Engineer: The target is an NlpC/P60 domain-containing protein from Cytophagales.

Target sequence: MNKYIVALASLTLFLASHHAFAQSKRKRKKQDISLVIQTAQSYTGTPYKYGGTGHSGIDCSSLIQNSFSQAGYAIPRTSKDQSKYGKKVGWNRLKPGDIVFFKFKEKRNKWYHSGLITSVDRDHIYFVHASSSRGVVQSDLYADYYKSRVKTFRRVIK

Starting nanobody, numbered sequentially along the chain: ELQLVESGGGLVQAGGSLTVSCAASGFTFGAYAMGWSRQAPGKERELVAMIQGNGRAKYADTVEGRFTISRDNAKNTLYLQMNSLKPEDTAMYYCVATNGQVKSFSAADFIYWGQGTQVTVSG

Co-folded model of the target and the binder:
Amino acid sequence: MNKYIVALASLTLFLASHHAFAQSKRKRKKQDISLVIQTAQSYTGTPYKYGGTGHSGIDCSSLIQNSFSQAGYAIPRTSKDQSKYGKKVGWNRLKPGDIVFFKFKEKRNKWYHSGLITSVDRDHIYFVHASSSRGVVQSDLYADYYKSRVKTFRRVIK
Amino acid sequence: ELQLVESGGGLVQAGGSLTVSCAASGFTFGAYAMGWSRQAPGKERELVAMIQGNGRAKYADTVEGRFTISRDNAKNTLYLQMNSLKPEDTAMYYCVATNGQVKSFSAADFIYWGQGTQVTVSG
């Protein structure tokens, strides 16, 4: 067998193997993101409870933490700590699975709130969160109430 | 309402094989981590296997290499294939589920439990 034909065949097998691994990794990331979003949505209608972690009541940061845990990612418990975790993302780079953080202030009090981005399109950016008044619901980030209070975005699954 | 119904338990000789299954209903199956927990007479409940909605599985050291957990999200069904069975595998086997945190590979992390199916390994 010609040595140049054998060497070329070995190189093509090596390159094909690298392409297959890269595609498999991208597919796993998409599956993990989809699972995180599905988990967050499975809490829809769950009442809000400060410090709550389950179906009898859940808070904003626990909803996020439970959702990522289902895909095997550990993240901090509190919204404040979550807002410093992962990669910072700008408005123009938002994707489903990113975490939005809000900072609310009323008089002299400030508090953090978080939500999980579920879809991004030209006219809407939807997120799921544990609302203190509505329980776990979907909201639109472009609503003035939420848009004006955005502090940062974070990405856990790169 | 969420339901988990196990089946396939029975009497098996040591070294034999058995598959148990769990039919799930009343929830979005793919969004839940599923697992098998067992309780032998006089022992604490122990998680033997778990599988995430994305198919990623974990096993207790005592069963790794012998047991295989799998899920069919289209049929809302969870399976446990048990090979090379030993008398110490004798237990009530429970289908378990959660969409909460699984902090440590532990039965305590699972919210929902079926009624169980008995597996008895003789010899």

Analyst: Every structure and binding outcome here comes from computation rather than measurement.

Engineer: Would G100R, in the binder's CDR3, be worth keeping?

Analyst: No, predicted binding declines sharply. The backbone of Gly100 hydrogen-bonds to the target's Tyr43 and Gln70, whereas the arginine candidate has no reliable binding pose. The loop probably lies too close to the target here to admit a side chain.

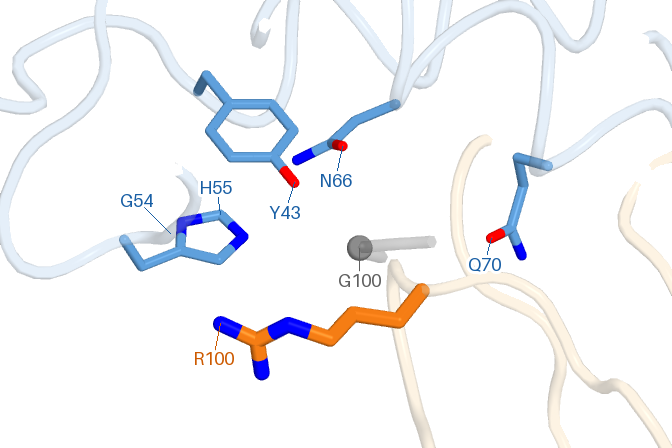
G100R beside target Tyr43, Asn66 and Gln70, with the old side chain gray, the new one orange and target residues blue. These views use one predicted model apiece and draw its polar contacts as dashes; only those that persist from model to model count as bonds in the text.

Engineer: Is the effect of A31E/G53P, in CDR1 and CDR2, positive, negative or null?

Analyst: Strongly negative for predicted affinity. Ala31 rests against target Gln38 and hydrogen-bonds through its backbone to Thr39, while Gly53 grazes target Leu35. With both mutated, the binder cannot be placed with confidence. Glutamate may crowd the target helix, or proline may distort CDR2, but the pair doesn't separate these possibilities.

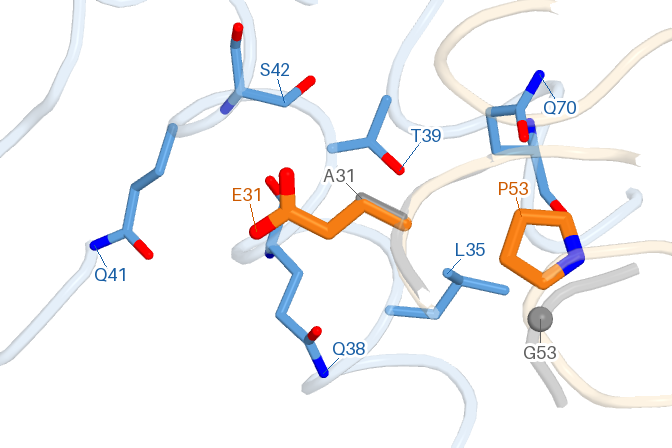
A31E/G53P laid onto the parent's pose, near target Leu35, Gln38 and Thr39.

Engineer: Would I111D, in CDR3, help or hurt the interaction?

Analyst: It is predicted to help, so it enters the parent sequence. Ile111 only brushes target His55, and aspartate makes no lasting contact with the target. A hydrophobic side chain at the rim becomes a charged one, but the contacts don't explain the gain.

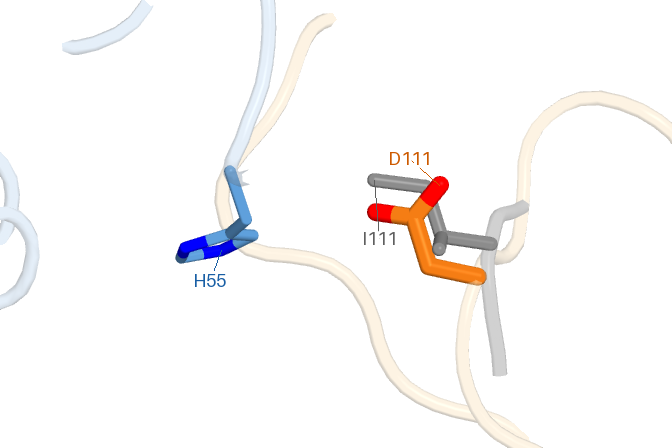
I111D shown with target His55.

Engineer: Does Y32F/Q101A, in CDR1 and CDR3, sacrifice binding strength?

Analyst: Yes, a great deal of predicted strength is lost. Gln101 hydrogen-bonds to target Gln65 and Asn66 and lies against both, as well as Ser69; alanine merely skims Asn66 and Ser69. Phe32 keeps Tyr32's faint contacts with target Ser42 and Gln70, but not His55. Elsewhere, binder Asn99 gains a backbone hydrogen bond to Gln70, and binder Arg56 stops leaning on target Arg28. Losing glutamine's reach and amide is the likelier cause, though neither mutation is tested alone.

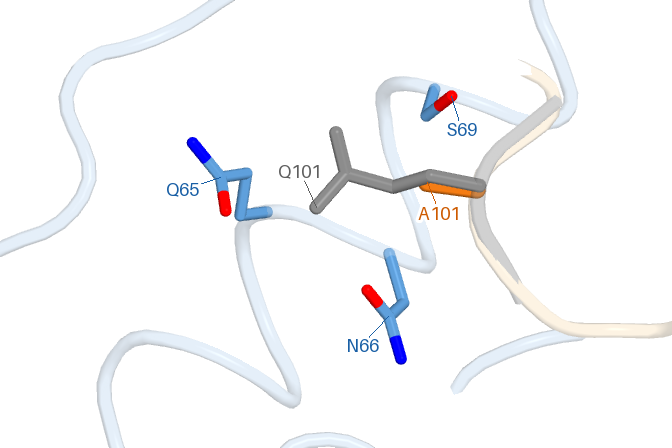
Q101A beside target Gln65, Asn66 and Ser69.

Engineer: Give a verdict on R56E in CDR2: tighter, looser or the same?

Analyst: Far looser, as modelled. Arg56 forms a salt bridge with target Asp32 and a hydrogen bond to the backbone of Ala71, while resting against the target's like-charged Arg28. Glutamate might seem a better neighbor for Arg28, yet no convincing complex emerges. Replacing the salt bridge with repulsion from Asp32 probably outweighs any such benefit.

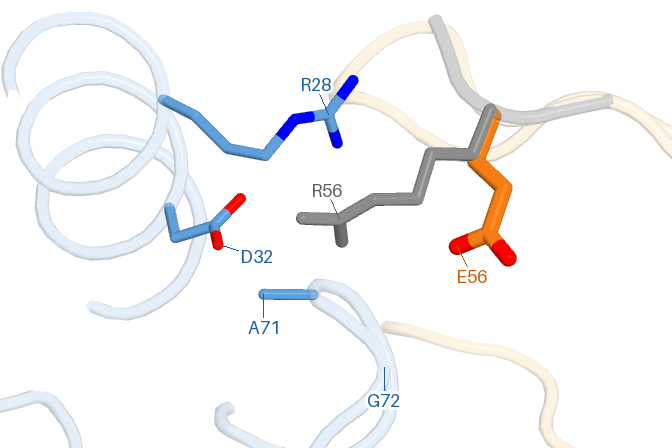
R56E laid onto the parent's pose, with target Arg28, Asp32 and Ala71.

Engineer: If A33I were adopted in CDR1, would it be worth keeping?

Analyst: No, computed binding declines. Isoleucine keeps Ala33's backbone hydrogen bond to target Gln70 and adds packing against it. Binder Asn99 also gains a backbone bond to Gln70, but binder Gln52 loses its bond to that residue's backbone. The extra bulk may disturb the fit around Gln70 even as it adds contact.

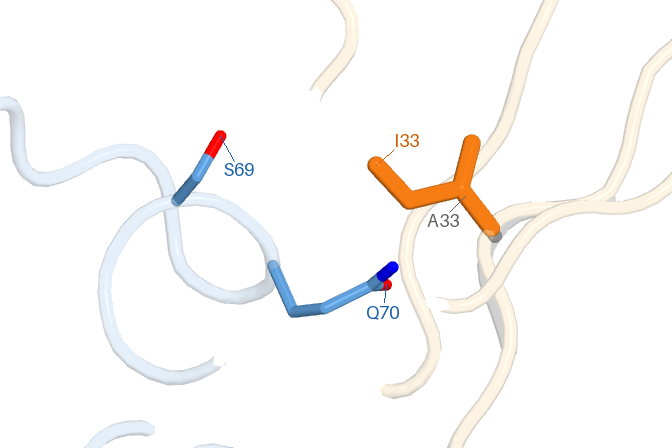
A33I beside target Ser69 and Gln70.

Engineer: What effect does Q52V/Y112N, in CDR2 and CDR3, have on affinity?

Analyst: A positive one in the prediction, and both mutations join I111D in the parent sequence. Position 52 trades its hydrogen bond to the target's Gln70 backbone for packing against Leu35. Tyr112 sits against target His55, whereas asparagine finds no steady partner. Binder Val102 also gains a backbone hydrogen bond to target Ser69. Pairing nonpolar valine with leucine plausibly helps, but the credit can't be assigned to either mutation.

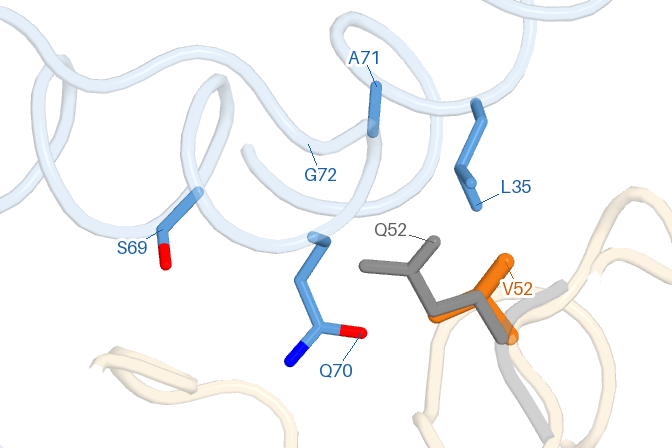
Q52V with target Leu35, Ser69, Gln70 and Ala71.

Engineer: Would T28N/R56E, in CDR1 and CDR2, help or hurt?

Analyst: It is expected to hurt badly. Thr28 makes only glancing contact with target Gln38, while Arg56 still holds target Asp32 and the Ala71 backbone. This candidate has no dependable pose. R56E alone has the same effect on the earlier parent sequence, so the charge reversal is probably enough, and we learn little about T28N.

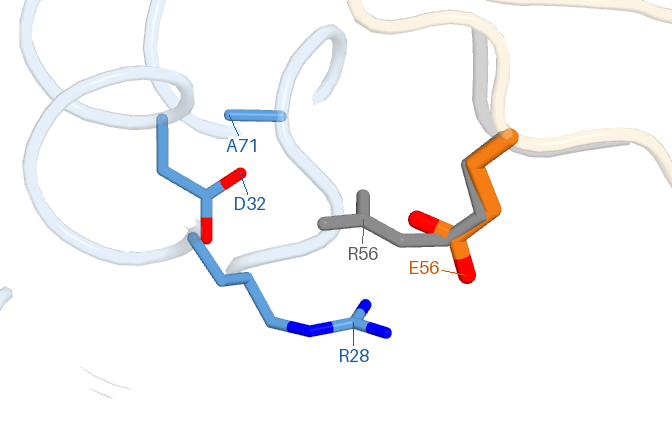
R56E laid onto the parent's pose, near target Arg28, Asp32 and Ala71.

Engineer: Does A33T, in CDR1, cost any binding strength?

Analyst: Yes, the predicted cost is large. Ala33 bonds through its backbone to target Gln70, and with threonine the binder's placement becomes uncertain. Threonine and isoleucine both branch next to the backbone, which may be awkward this close to Gln70. The contacts don't explain why the smaller threonine is the more disruptive.

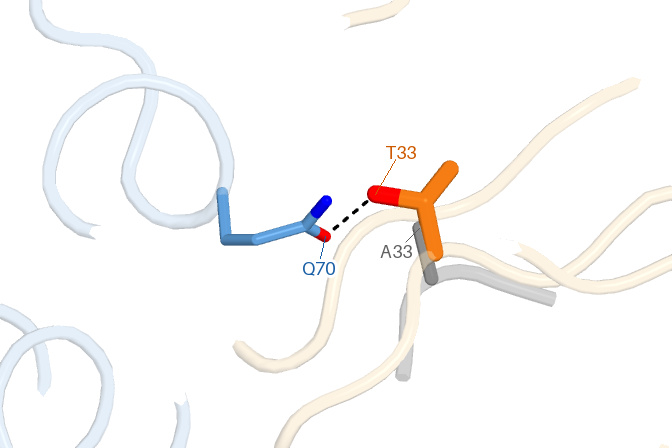
A33T beside target Gln70.

Engineer: Tighter, looser or the same with N99H/G100L, in CDR3?

Analyst: Much looser, by prediction. Asn99 hydrogen-bonds to target Ser42, Tyr43 and His55, and also meets Tyr43 through packing and a backbone bond. Gly100 adds its own backbone bonds to Tyr43 and Gln70. The mutated binder has no credible pose. Histidine may not reproduce the amide's geometry, and leucine may crowd the loop, though their separate effects are unknown.

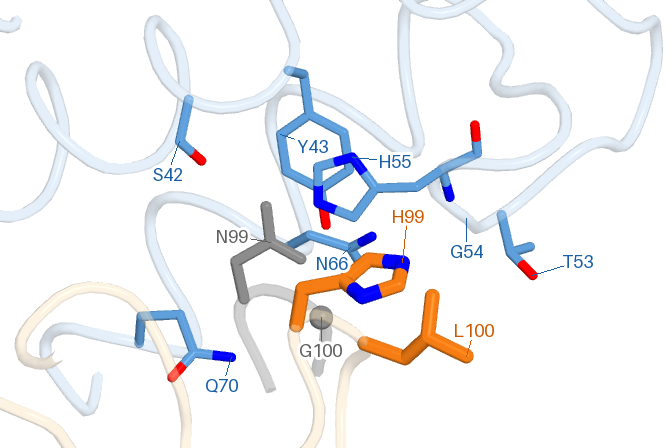
N99H/G100L among target Ser42, Tyr43, His55 and Gln70.

Engineer: Is G53I, in CDR2, worth adopting for binding?

Analyst: No, modelled binding falls steeply. Gly53 only lightly touches target Leu35, so a hydrophobic side chain might seem able to add packing. Yet isoleucine leaves the binder without a well-defined position. There may be no room, or the turn may need a backbone shape that glycine adopts most easily.

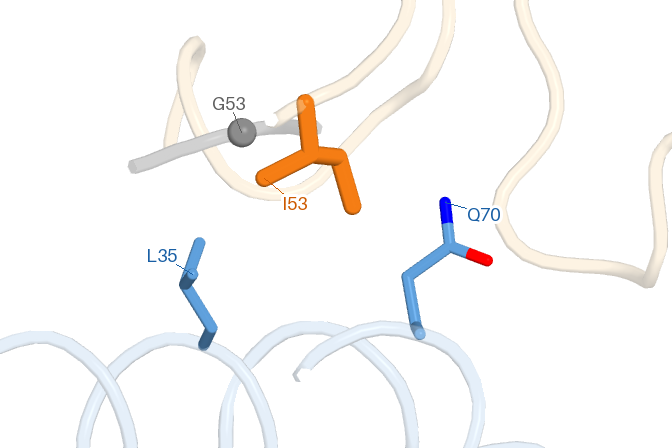
G53I near target Leu35 and Gln70.

Engineer: Is G100S, in CDR3, positive, negative or null for affinity?

Analyst: The computed effect is strongly negative. The parent sequence has Gly100's backbone bonded to target Tyr43 and Gln70, while the serine candidate yields no trustworthy complex. Since small, neutral serine fares as poorly as arginine, the position appears to need glycine itself, for close approach or for backbone flexibility.

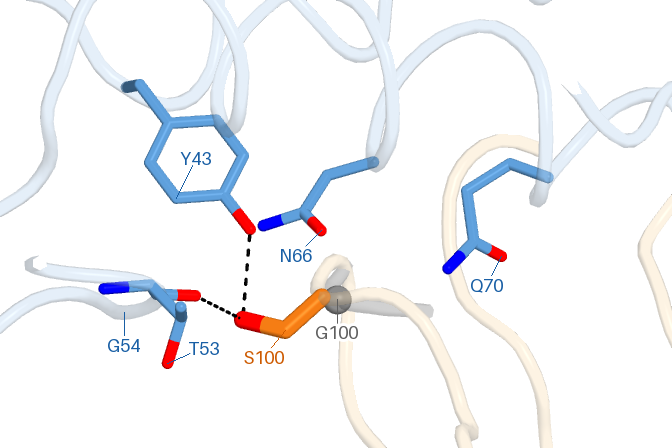
G100S beside target Tyr43, Asn66 and Gln70.

Engineer: Would V52L/K103T, in CDR2 and CDR3, help or hurt?

Analyst: Help, according to the prediction, and both go into the parent sequence. Val52's packing against target Leu35 gives way to light leucine contacts along target Ser69 to Gly72. Position 103 just grazes Ser69 as either lysine or threonine. Binder Asn54 gains packing against target Gln31 and a hydrogen bond to the Ala71 backbone, while binder Gln101 loses its packing against target Asn66. The benefit may come indirectly from CDR2 settling differently, but neither mutation is isolated.

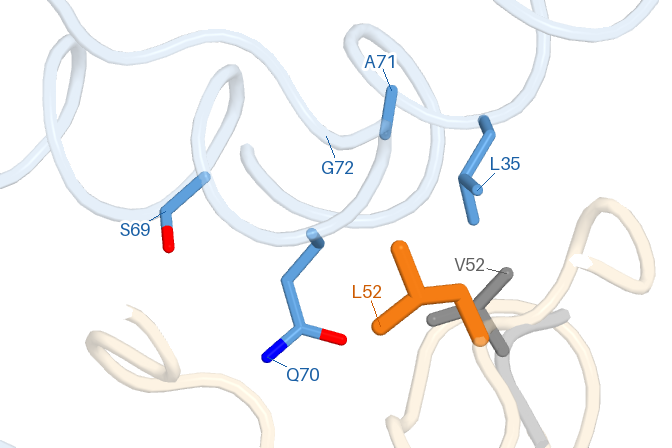
V52L with target Leu35 and the stretch from Ser69 to Gly72.

Engineer: Does Y32L/R56T, in CDR1 and CDR2, sacrifice strength?

Analyst: Yes, predicted strength drops heavily. Tyr32 only brushes target His55 and Gln70, but Arg56 supplies the salt bridge to Asp32 and the bond to the Ala71 backbone. No reliable pose remains after the mutations. Threonine is short and uncharged, so losing arginine is the likely cause, consistent with R56E, although Y32L may contribute.

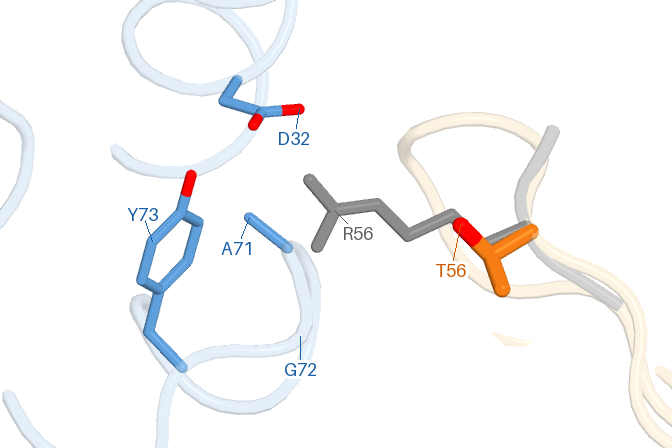
R56T laid onto the parent's pose, near target Asp32, Ala71 and Gly72.

Engineer: What is the verdict on G53R, in CDR2?

Analyst: Far looser predicted binding. Gly53 lies just within reach of target Gln31, Leu35 and Gln70, and with arginine the binder has no clear placement. Hydrophobic isoleucine and charged arginine both fare badly, which points to space or loop shape more than polarity.

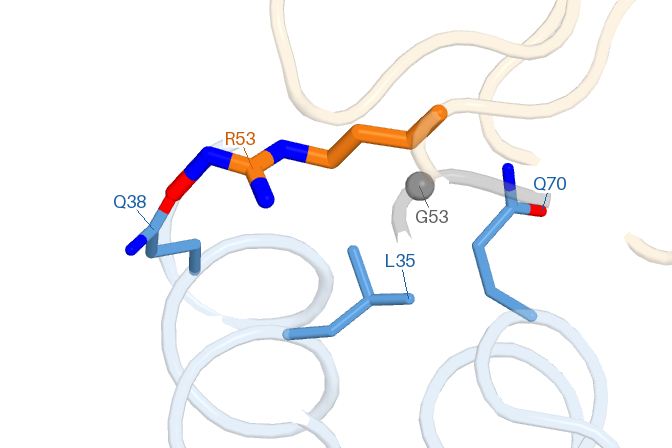
G53R near target Leu35, Gln38 and Gln70.

Engineer: Which candidate is best overall?

Analyst: The one carrying Q52L/K103T/I111D/Y112N relative to the start. It is predicted to bind far better than the starting nanobody, and its interface is modelled with confidence.

Final sequence: ELQLVESGGGLVQAGGSLTVSCAASGFTFGAYAMGWSRQAPGKERELVAMILGNGRAKYADTVEGRFTISRDNAKNTLYLQMNSLKPEDTAMYYCVATNGQVTSFSAADFDNWGQGTQVTVSG

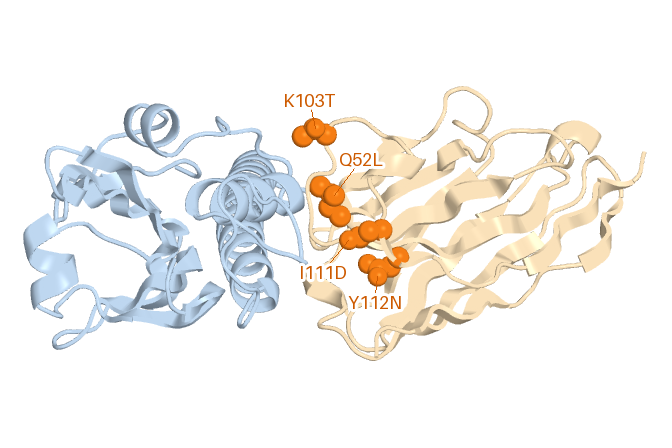
The whole final complex, with the target pale blue, the binder pale orange and the side chains that differ from the start as orange spheres.

Engineer: What does this target want from a binder?

Analyst: The predictions favor a close, largely polar fit against its helices. Target Gln70 is central, bonding to the backbones of binder Ala33, Thr98 and Gly100. In CDR3, Asn99 offers a compact amide to target Ser42, Tyr43 and His55, Gln101 reaches across to Gln65 and Ser69, and Val102 meets Ser69 with packing and a backbone bond. In CDR1, little Ala31 fits against target Gln38 and Thr39. In CDR2, the long, positive Arg56 and the polar Asn54 both engage target Asp32 and the Ala71 backbone, with Asn54 also resting on Gln31 and Leu35.

The predicted gains come around that core, with an aliphatic residue at binder position 52, aspartate at 111 and small polar residues at 103 and 112, though only I111D is tested alone. The predictions favor keeping glycine at 53 and 100, and they argue against branched side chains at 33 and against giving up the positive charge at 56. On the weaker evidence of paired mutations, they also favor leaving Ala31, Asn99 and Gln101 as they are.